Shaping a minibinder for a Lacticaseibacillus paracasei phage protein

We begin with a minibinder of 78 residues, whose second and third helices lie against a largely helical surface of a phage protein from Lacticaseibacillus paracasei.

The starting design: VIKLLRKILKILKKVESDFPPNPLLHMIIQIVEIGIENVYDTDDPEDDKIVMKQITKIVKKLPKKPQKRILKGLKKLN

The target: MKLDSDKLTAIIETINDDLYVTDLTTEKLQERVAAYTDDDGKMGIGDFAQWMMQESRDYTTIYTRRLIEALAAAGYLNDPGK

Co-folded model of the target and the binder:
Amino acid sequence: MKLDSDKLTAIIETINDDLYVTDLTTEKLQERVAAYTDDDGKMGIGDFAQWMMQESRDYTTIYTRRLIEALAAAGYLNDPGK
Amino acid sequence: VIKLLRKILKILKKVESDFPPNPLLHMIIQIVEIGIENVYDTDDPEDDKIVMKQITKIVKKLPKKPQKRILKGLKKLN
């Protein structure tokens, strides 16, 4: 099965909409930053940099997983001999 | 460091208003806002460099048009 540009765009737009309301809410970011803050709710620059790095990595991982899942659901994966 | 973050936030919000919604750009903005609220401020230029490096890495994951606009603005901060 061949993935065309219009279908890929629709899949990407669906993933973007889902991320906006699930994983990337302010509430979720604040939950995740708590591991990097001290008892006063503050963090040093090193911890802030580590948190930013982890969020960037998590975004890439979540996006990639969702894209693979969306392609599989639409029948674009596992086409041996085709 | 917080002064730098406020300047970065201004650039990010300006670009956000000019382009269709993007969840990564929204996330970057929220990250910067959380930093302004929660980071111990310093006057050390090395800390400014650490922050700018990480923000630049994340910005480079954006689509090209908003990415270029943001990077241009960030370059002017130095």

In the middle, binder residues I31 and I34 meet a hydrophobic patch that includes the target's L29, F48, W51 and M52. Helix 2 begins beside target Y20 and ends at the loop carrying target M43, while helix 3 follows the target from I45 to T60. Every structure and every effect on binding here is computed by a predictive model, and none is measured. We compare each design with the template, meaning the best design so far.

1. We first combine G35Y in helix 2 with K61T in helix 3, and by the model the design is far less likely to bind. G35 only grazes target F48, whereas tyrosine presses against the target's M43, I45 and F48, and binder V39 loses its hold on M43 and F48. Threonine also gives up the lysine's hydrogen bonds to target S56 and T60. Crowding, lost bonds or both could be responsible, and we keep neither substitution.

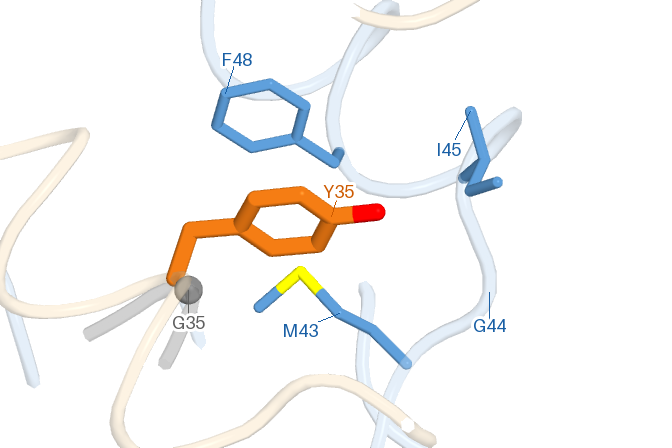
G35Y beside target M43, I45 and F48, with the old side chain in gray, the new one in orange and the target's residues in blue. Only one of the repeated predictions is pictured each time, with dashes for its possible hydrogen bonds; a bond that most other predictions lack is treated as absent in the text.

2. With N38L, at the end of helix 2, the predicted likelihood of binding stays about the same. Asparagine hydrogen bonds to the backbone of target G41, while leucine instead rests on target V33 and M43. The backbone pairing with M43 survives. A polar contact seems to be traded evenly for hydrophobic ones, and the template stands.

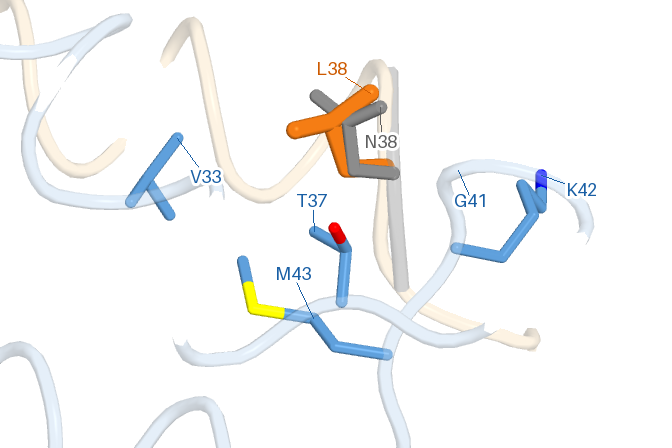
N38L among target V33, G41 and M43.

3. Next come L5V in helix 1 and I50E in helix 3, a design the model finds about as likely to bind as the template. The shorter valine still reaches target F48, and glutamate still lies against target I45, perhaps through the nonpolar stem of its side chain. Helix 2 gains hydrogen bonds to target Y20 but loses the one to target T26. Neither substitution is carried forward.

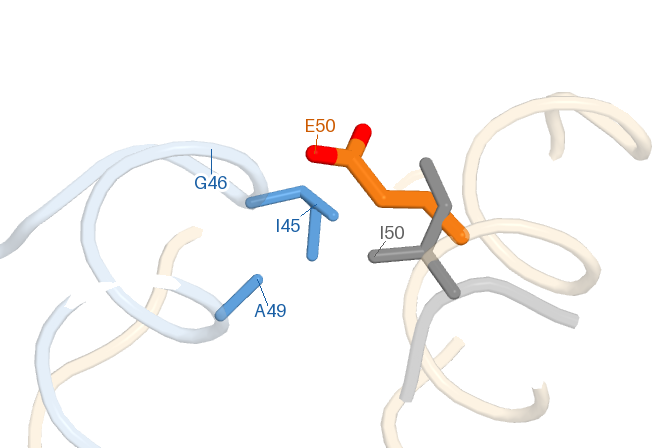
I50E next to target I45, G46 and A49.

4. Pairing I34Y with G35Y in helix 2 makes binding far less likely, according to the model. Isoleucine touches target L29, V33 and W51, but its replacement keeps only W51. Y35 again meets target M43, I45 and F48, while binder V1 and L5 lose their contacts. Both designs with Y35 fare badly, which suggests there is too little room for a ring, though neither tests it alone. We stay with the starting design.

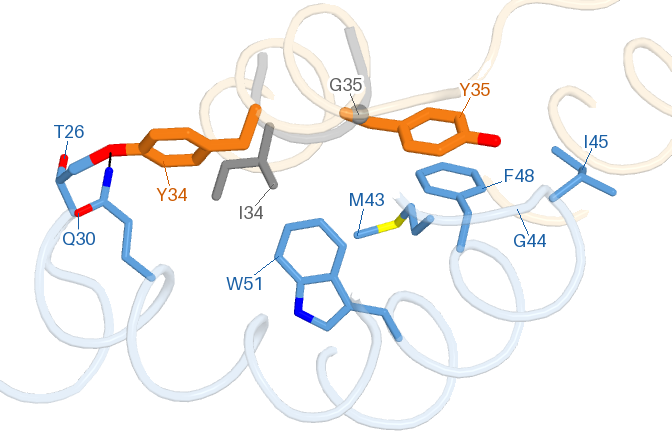
I34Y and G35Y facing target M43, I45, F48 and W51.

5. L24F in helix 2 and I55V in helix 3 together leave the modelled chance of binding essentially unchanged. Phenylalanine sits on target Y59 just as leucine does, while valine, one carbon shorter than isoleucine, nearly lets go of target M52. Binder Q54 shifts from target A49 to M53. The two substitutions may each be harmless or may cancel out, and we keep the template.

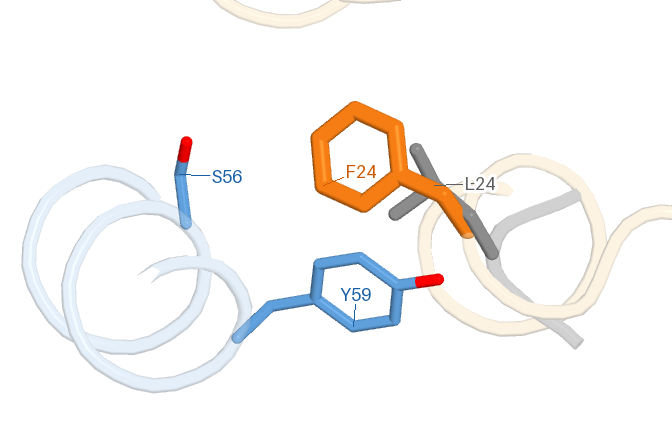
L24F near target S56 and Y59.

6. Now we take Q30K and N38I, both in helix 2, and the model judges the design more likely to bind. Lysine preserves the glutamine's hydrogen bond to target T26 and its packing against T26 and L29. Isoleucine drops the bond to target G41 and covers target V33 and M43, with the backbone pairing intact. That hydrophobic contact may help, but leucine makes the same trade in design 2 without benefit, so we cannot credit either substitution alone. Both enter the new template.

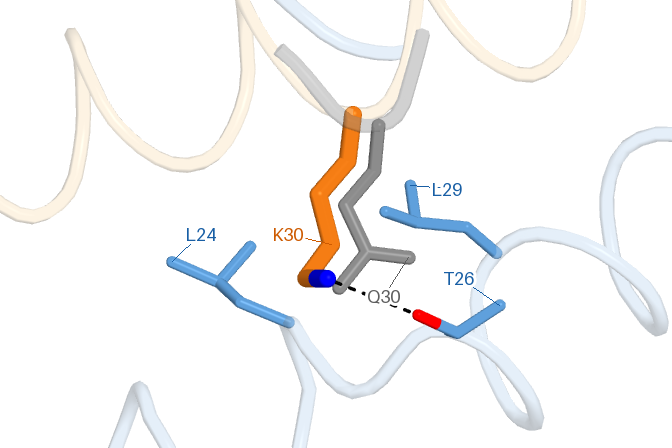
Q30K alongside target L24, T26 and L29.

7. P23F, at the start of helix 2, is predicted to be about as likely to bind as this template. Proline nestles among target N16, L19, Y20 and Y59. Phenylalanine keeps the last three, reaches target T25 and forms a backbone hydrogen bond to N16, but binder K30 loses its bond to target T26. The larger ring appears to rearrange the contacts for no net gain, so proline stays.

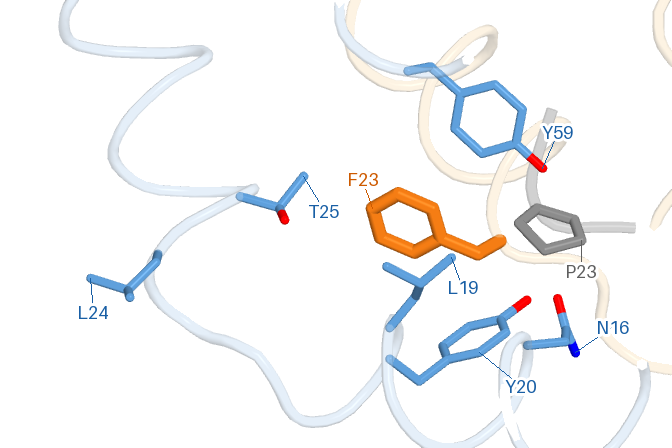
P23F amid target N16, L19, Y20, T25 and Y59.

8. When I31L joins G35A in the middle of helix 2, binding is neither clearly more nor less likely in the model. Leucine retains target W51, M52 and E55 but loses target F48, which the alanine's methyl group now touches. Binder Q54 also gains F48, and binder L5 loses it. Position 35 thus seems to accept a small side chain, at least beside L31. The template is unchanged.

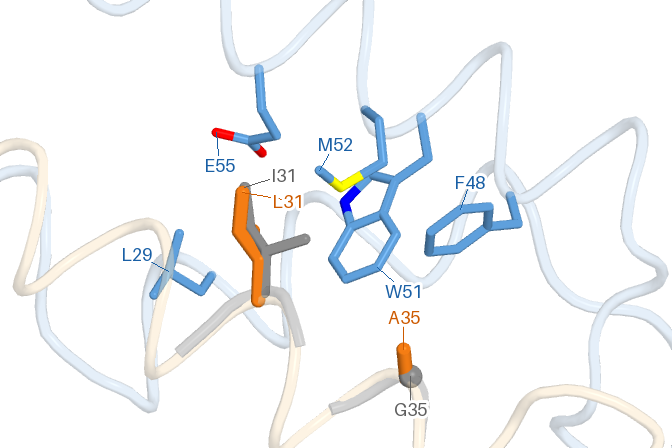
I31L and G35A against target F48, W51, M52 and E55.

9. In helix 3, I58L makes no real difference to the predicted likelihood of binding. Both side chains lie against target M52 and S56. They are hydrophobic and equal in size, and this site appears indifferent to where the chain branches. We retain isoleucine.

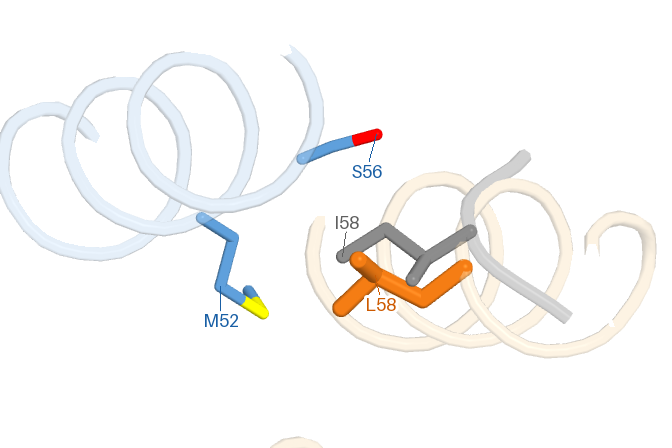
I58L with target M52 and S56.

10. Back in helix 2, I34W gives a design that is less likely to bind, by the model. In the current template, isoleucine contacts the target's L29, Q30 and W51, and tryptophan exchanges L29 for target V33. Meanwhile binder I38 loses V33, and binder K30 loses its hydrogen bond to target T26. The bulky ring probably disturbs its neighbours along the helix, and we set it aside.

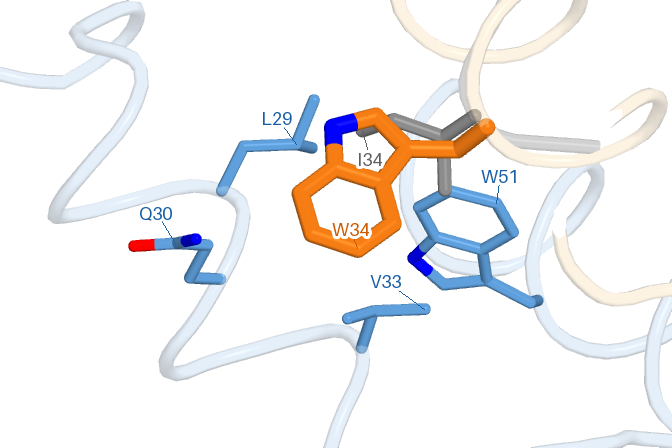
I34W beside the target's L29, Q30, V33 and W51.

11. For M27F in helix 2 with V51S in helix 3, the model says binding is far less likely. It cannot place this binder reliably, so we can reason only from the old contacts. M27 lies among target L24, E55 and Y59, and V51 covers target I45 and F48. A rigid ring may fit poorly where methionine can bend, and polar serine may leave a hydrophobic patch uncovered. We cannot separate the two, and keep neither.

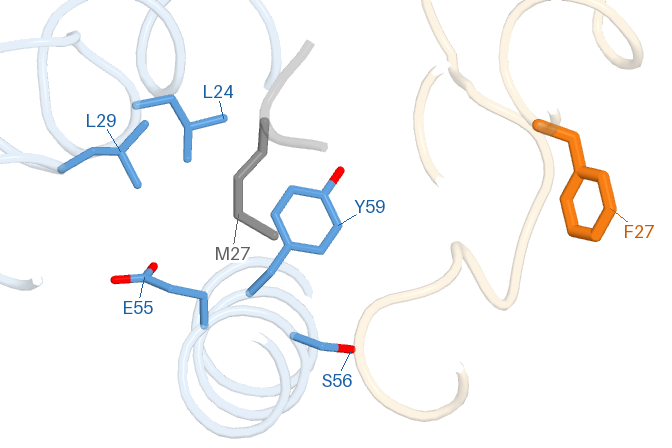
M27F laid onto the earlier design's pose, near target L24, E55 and Y59.

12. M27Y and I34E, both in helix 2, also leave the design much less likely to bind in the prediction. Tyrosine keeps the methionine's partners, adds target L29 and hydrogen bonds to target E55. Glutamate stays on the target's Q30 and W51 but loses L29, and binder I31 loses target F48. Placing a charge on a hydrophobic patch could be costly, as could the ring at position 27. The new hydrogen bonds do not rescue the design, and the template remains.

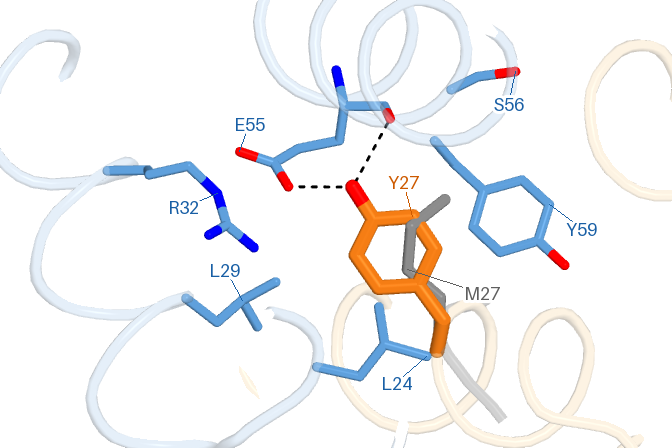
M27Y among target L24, L29, E55 and Y59.

13. I34G removes that helix 2 side chain altogether, and the modelled likelihood of binding falls. Glycine makes no lasting contact in place of those with the target's L29, Q30 and W51, and binder I38 slips off target V33. Lost packing is the simplest explanation, though glycine may also loosen the helix. Taken with the tryptophan result, this suggests a site suited to a medium-sized side chain. Isoleucine stays.

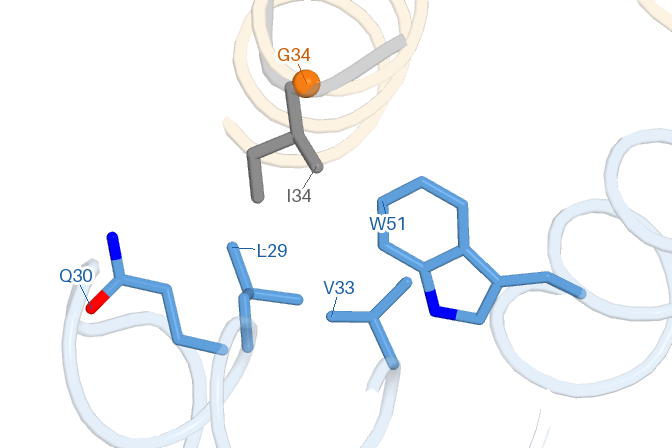
I34G opposite the target's L29, Q30, V33 and W51.

14. With H26Y, early in helix 2, the design is more likely to bind, by the model. Histidine touches only target Y20, while tyrosine spans target Y20 and L24, and no other contact changes. This substitution comes alone, so the gain belongs to it, plausibly because the larger aromatic side chain covers more nonpolar surface. Y26 joins K30 and I38 in the template.

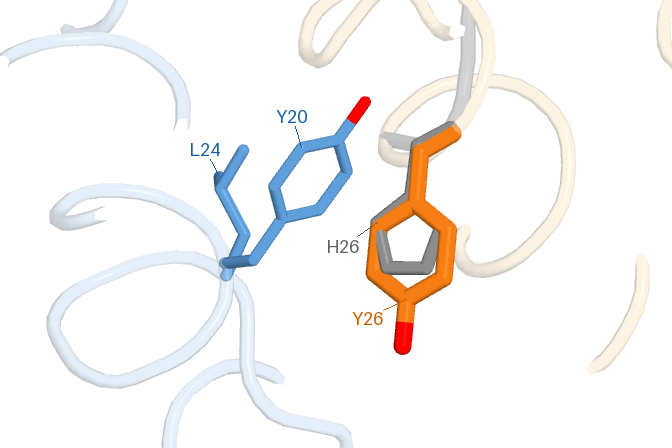
H26Y next to target Y20 and L24.

15. Combining K30E and I31L in helix 2 lowers the predicted chance of binding. Glutamate keeps the lysine's hydrogen bond to target T26 and its contact with target L29. Leucine again loses target F48, this time with no alanine at position 35 to pick it up, and binder L24 loses a backbone hydrogen bond to target Y59. Either the charge reversal or the lost contacts could matter. We carry neither substitution forward.

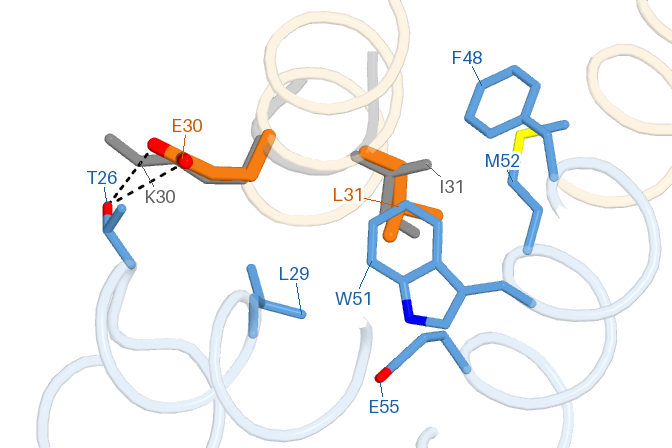
K30E and I31L near target T26, L29, F48, W51 and M52.

16. P23V, where helix 2 begins, is less likely to bind than the template in the model's estimate. Valine keeps the proline's contacts with target N16, L19 and Y20 and adds a backbone hydrogen bond to Y20. Nearby, however, binder L24 loses its bond to target Y59, binder Y26 loses target L24, and binder M27 loses target E55. Since phenylalanine is tolerated here in an earlier template, proline itself seems dispensable, and valine's branching close to the backbone may be what unsettles this turn. We keep proline.

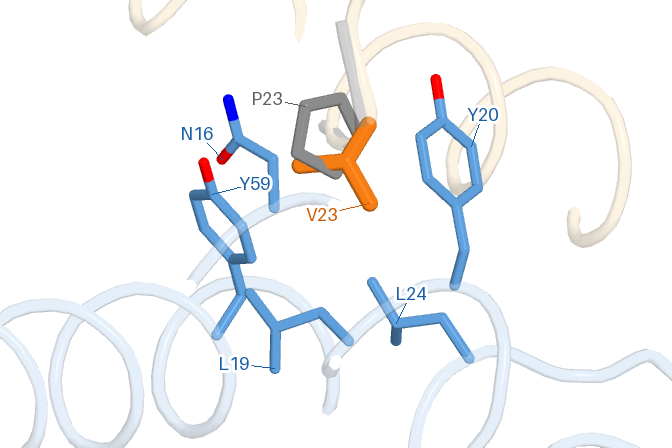
P23V beside target N16, L19, Y20 and Y59.

The best design overall is design 14, which carries H26Y, Q30K and N38I. By the model it is far more likely to bind than the starting design, and its interface is predicted with confidence.

Its sequence: VIKLLRKILKILKKVESDFPPNPLLYMIIKIVEIGIEIVYDTDDPEDDKIVMKQITKIVKKLPKKPQKRILKGLKKLN

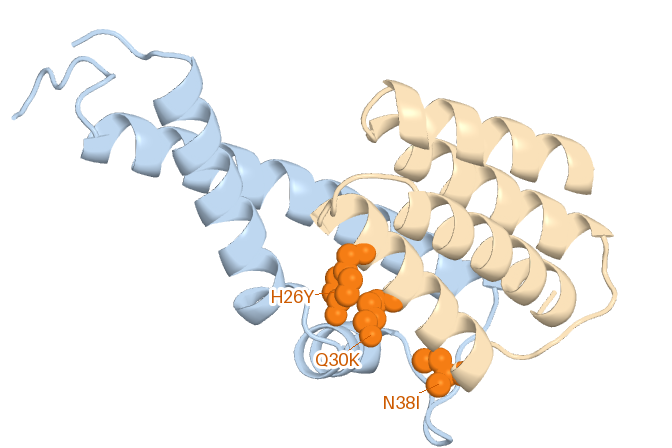
The whole final complex, with the target in pale blue, the binder in pale orange and the side chains changed by H26Y, Q30K and N38I as orange spheres.

So what does this target want from a binder? At the centre, the predictions favor medium-sized hydrophobic side chains: binder I31 on target F48, W51 and M52, and binder I34 on target L29 and W51. Toward the start of helix 2 they favor tyrosine at position 26, spanning target Y20 and L24, with flexible M27 beside it. They also favor binder K30 and I38 as a pair, one bonding to target T26 and the other covering target V33 and M43. The best design retains backbone bonds from binder I38 and Y40 to target M43, a hydrophobic helix 3 face of V51, I55 and I58, and hydrogen bonds from binder K61 to target S56 and T60.

The predictions argue against tryptophan or glycine at binder position 34 and valine at 23. Less certainly, because these come in pairs, they warn against tyrosine at 35, aromatic rings at 27, tyrosine or glutamate at 34, glutamate at 30, serine at 51 and threonine at 61. Above all, they favor side chains that extend the packing while leaving their neighbours' contacts largely in place.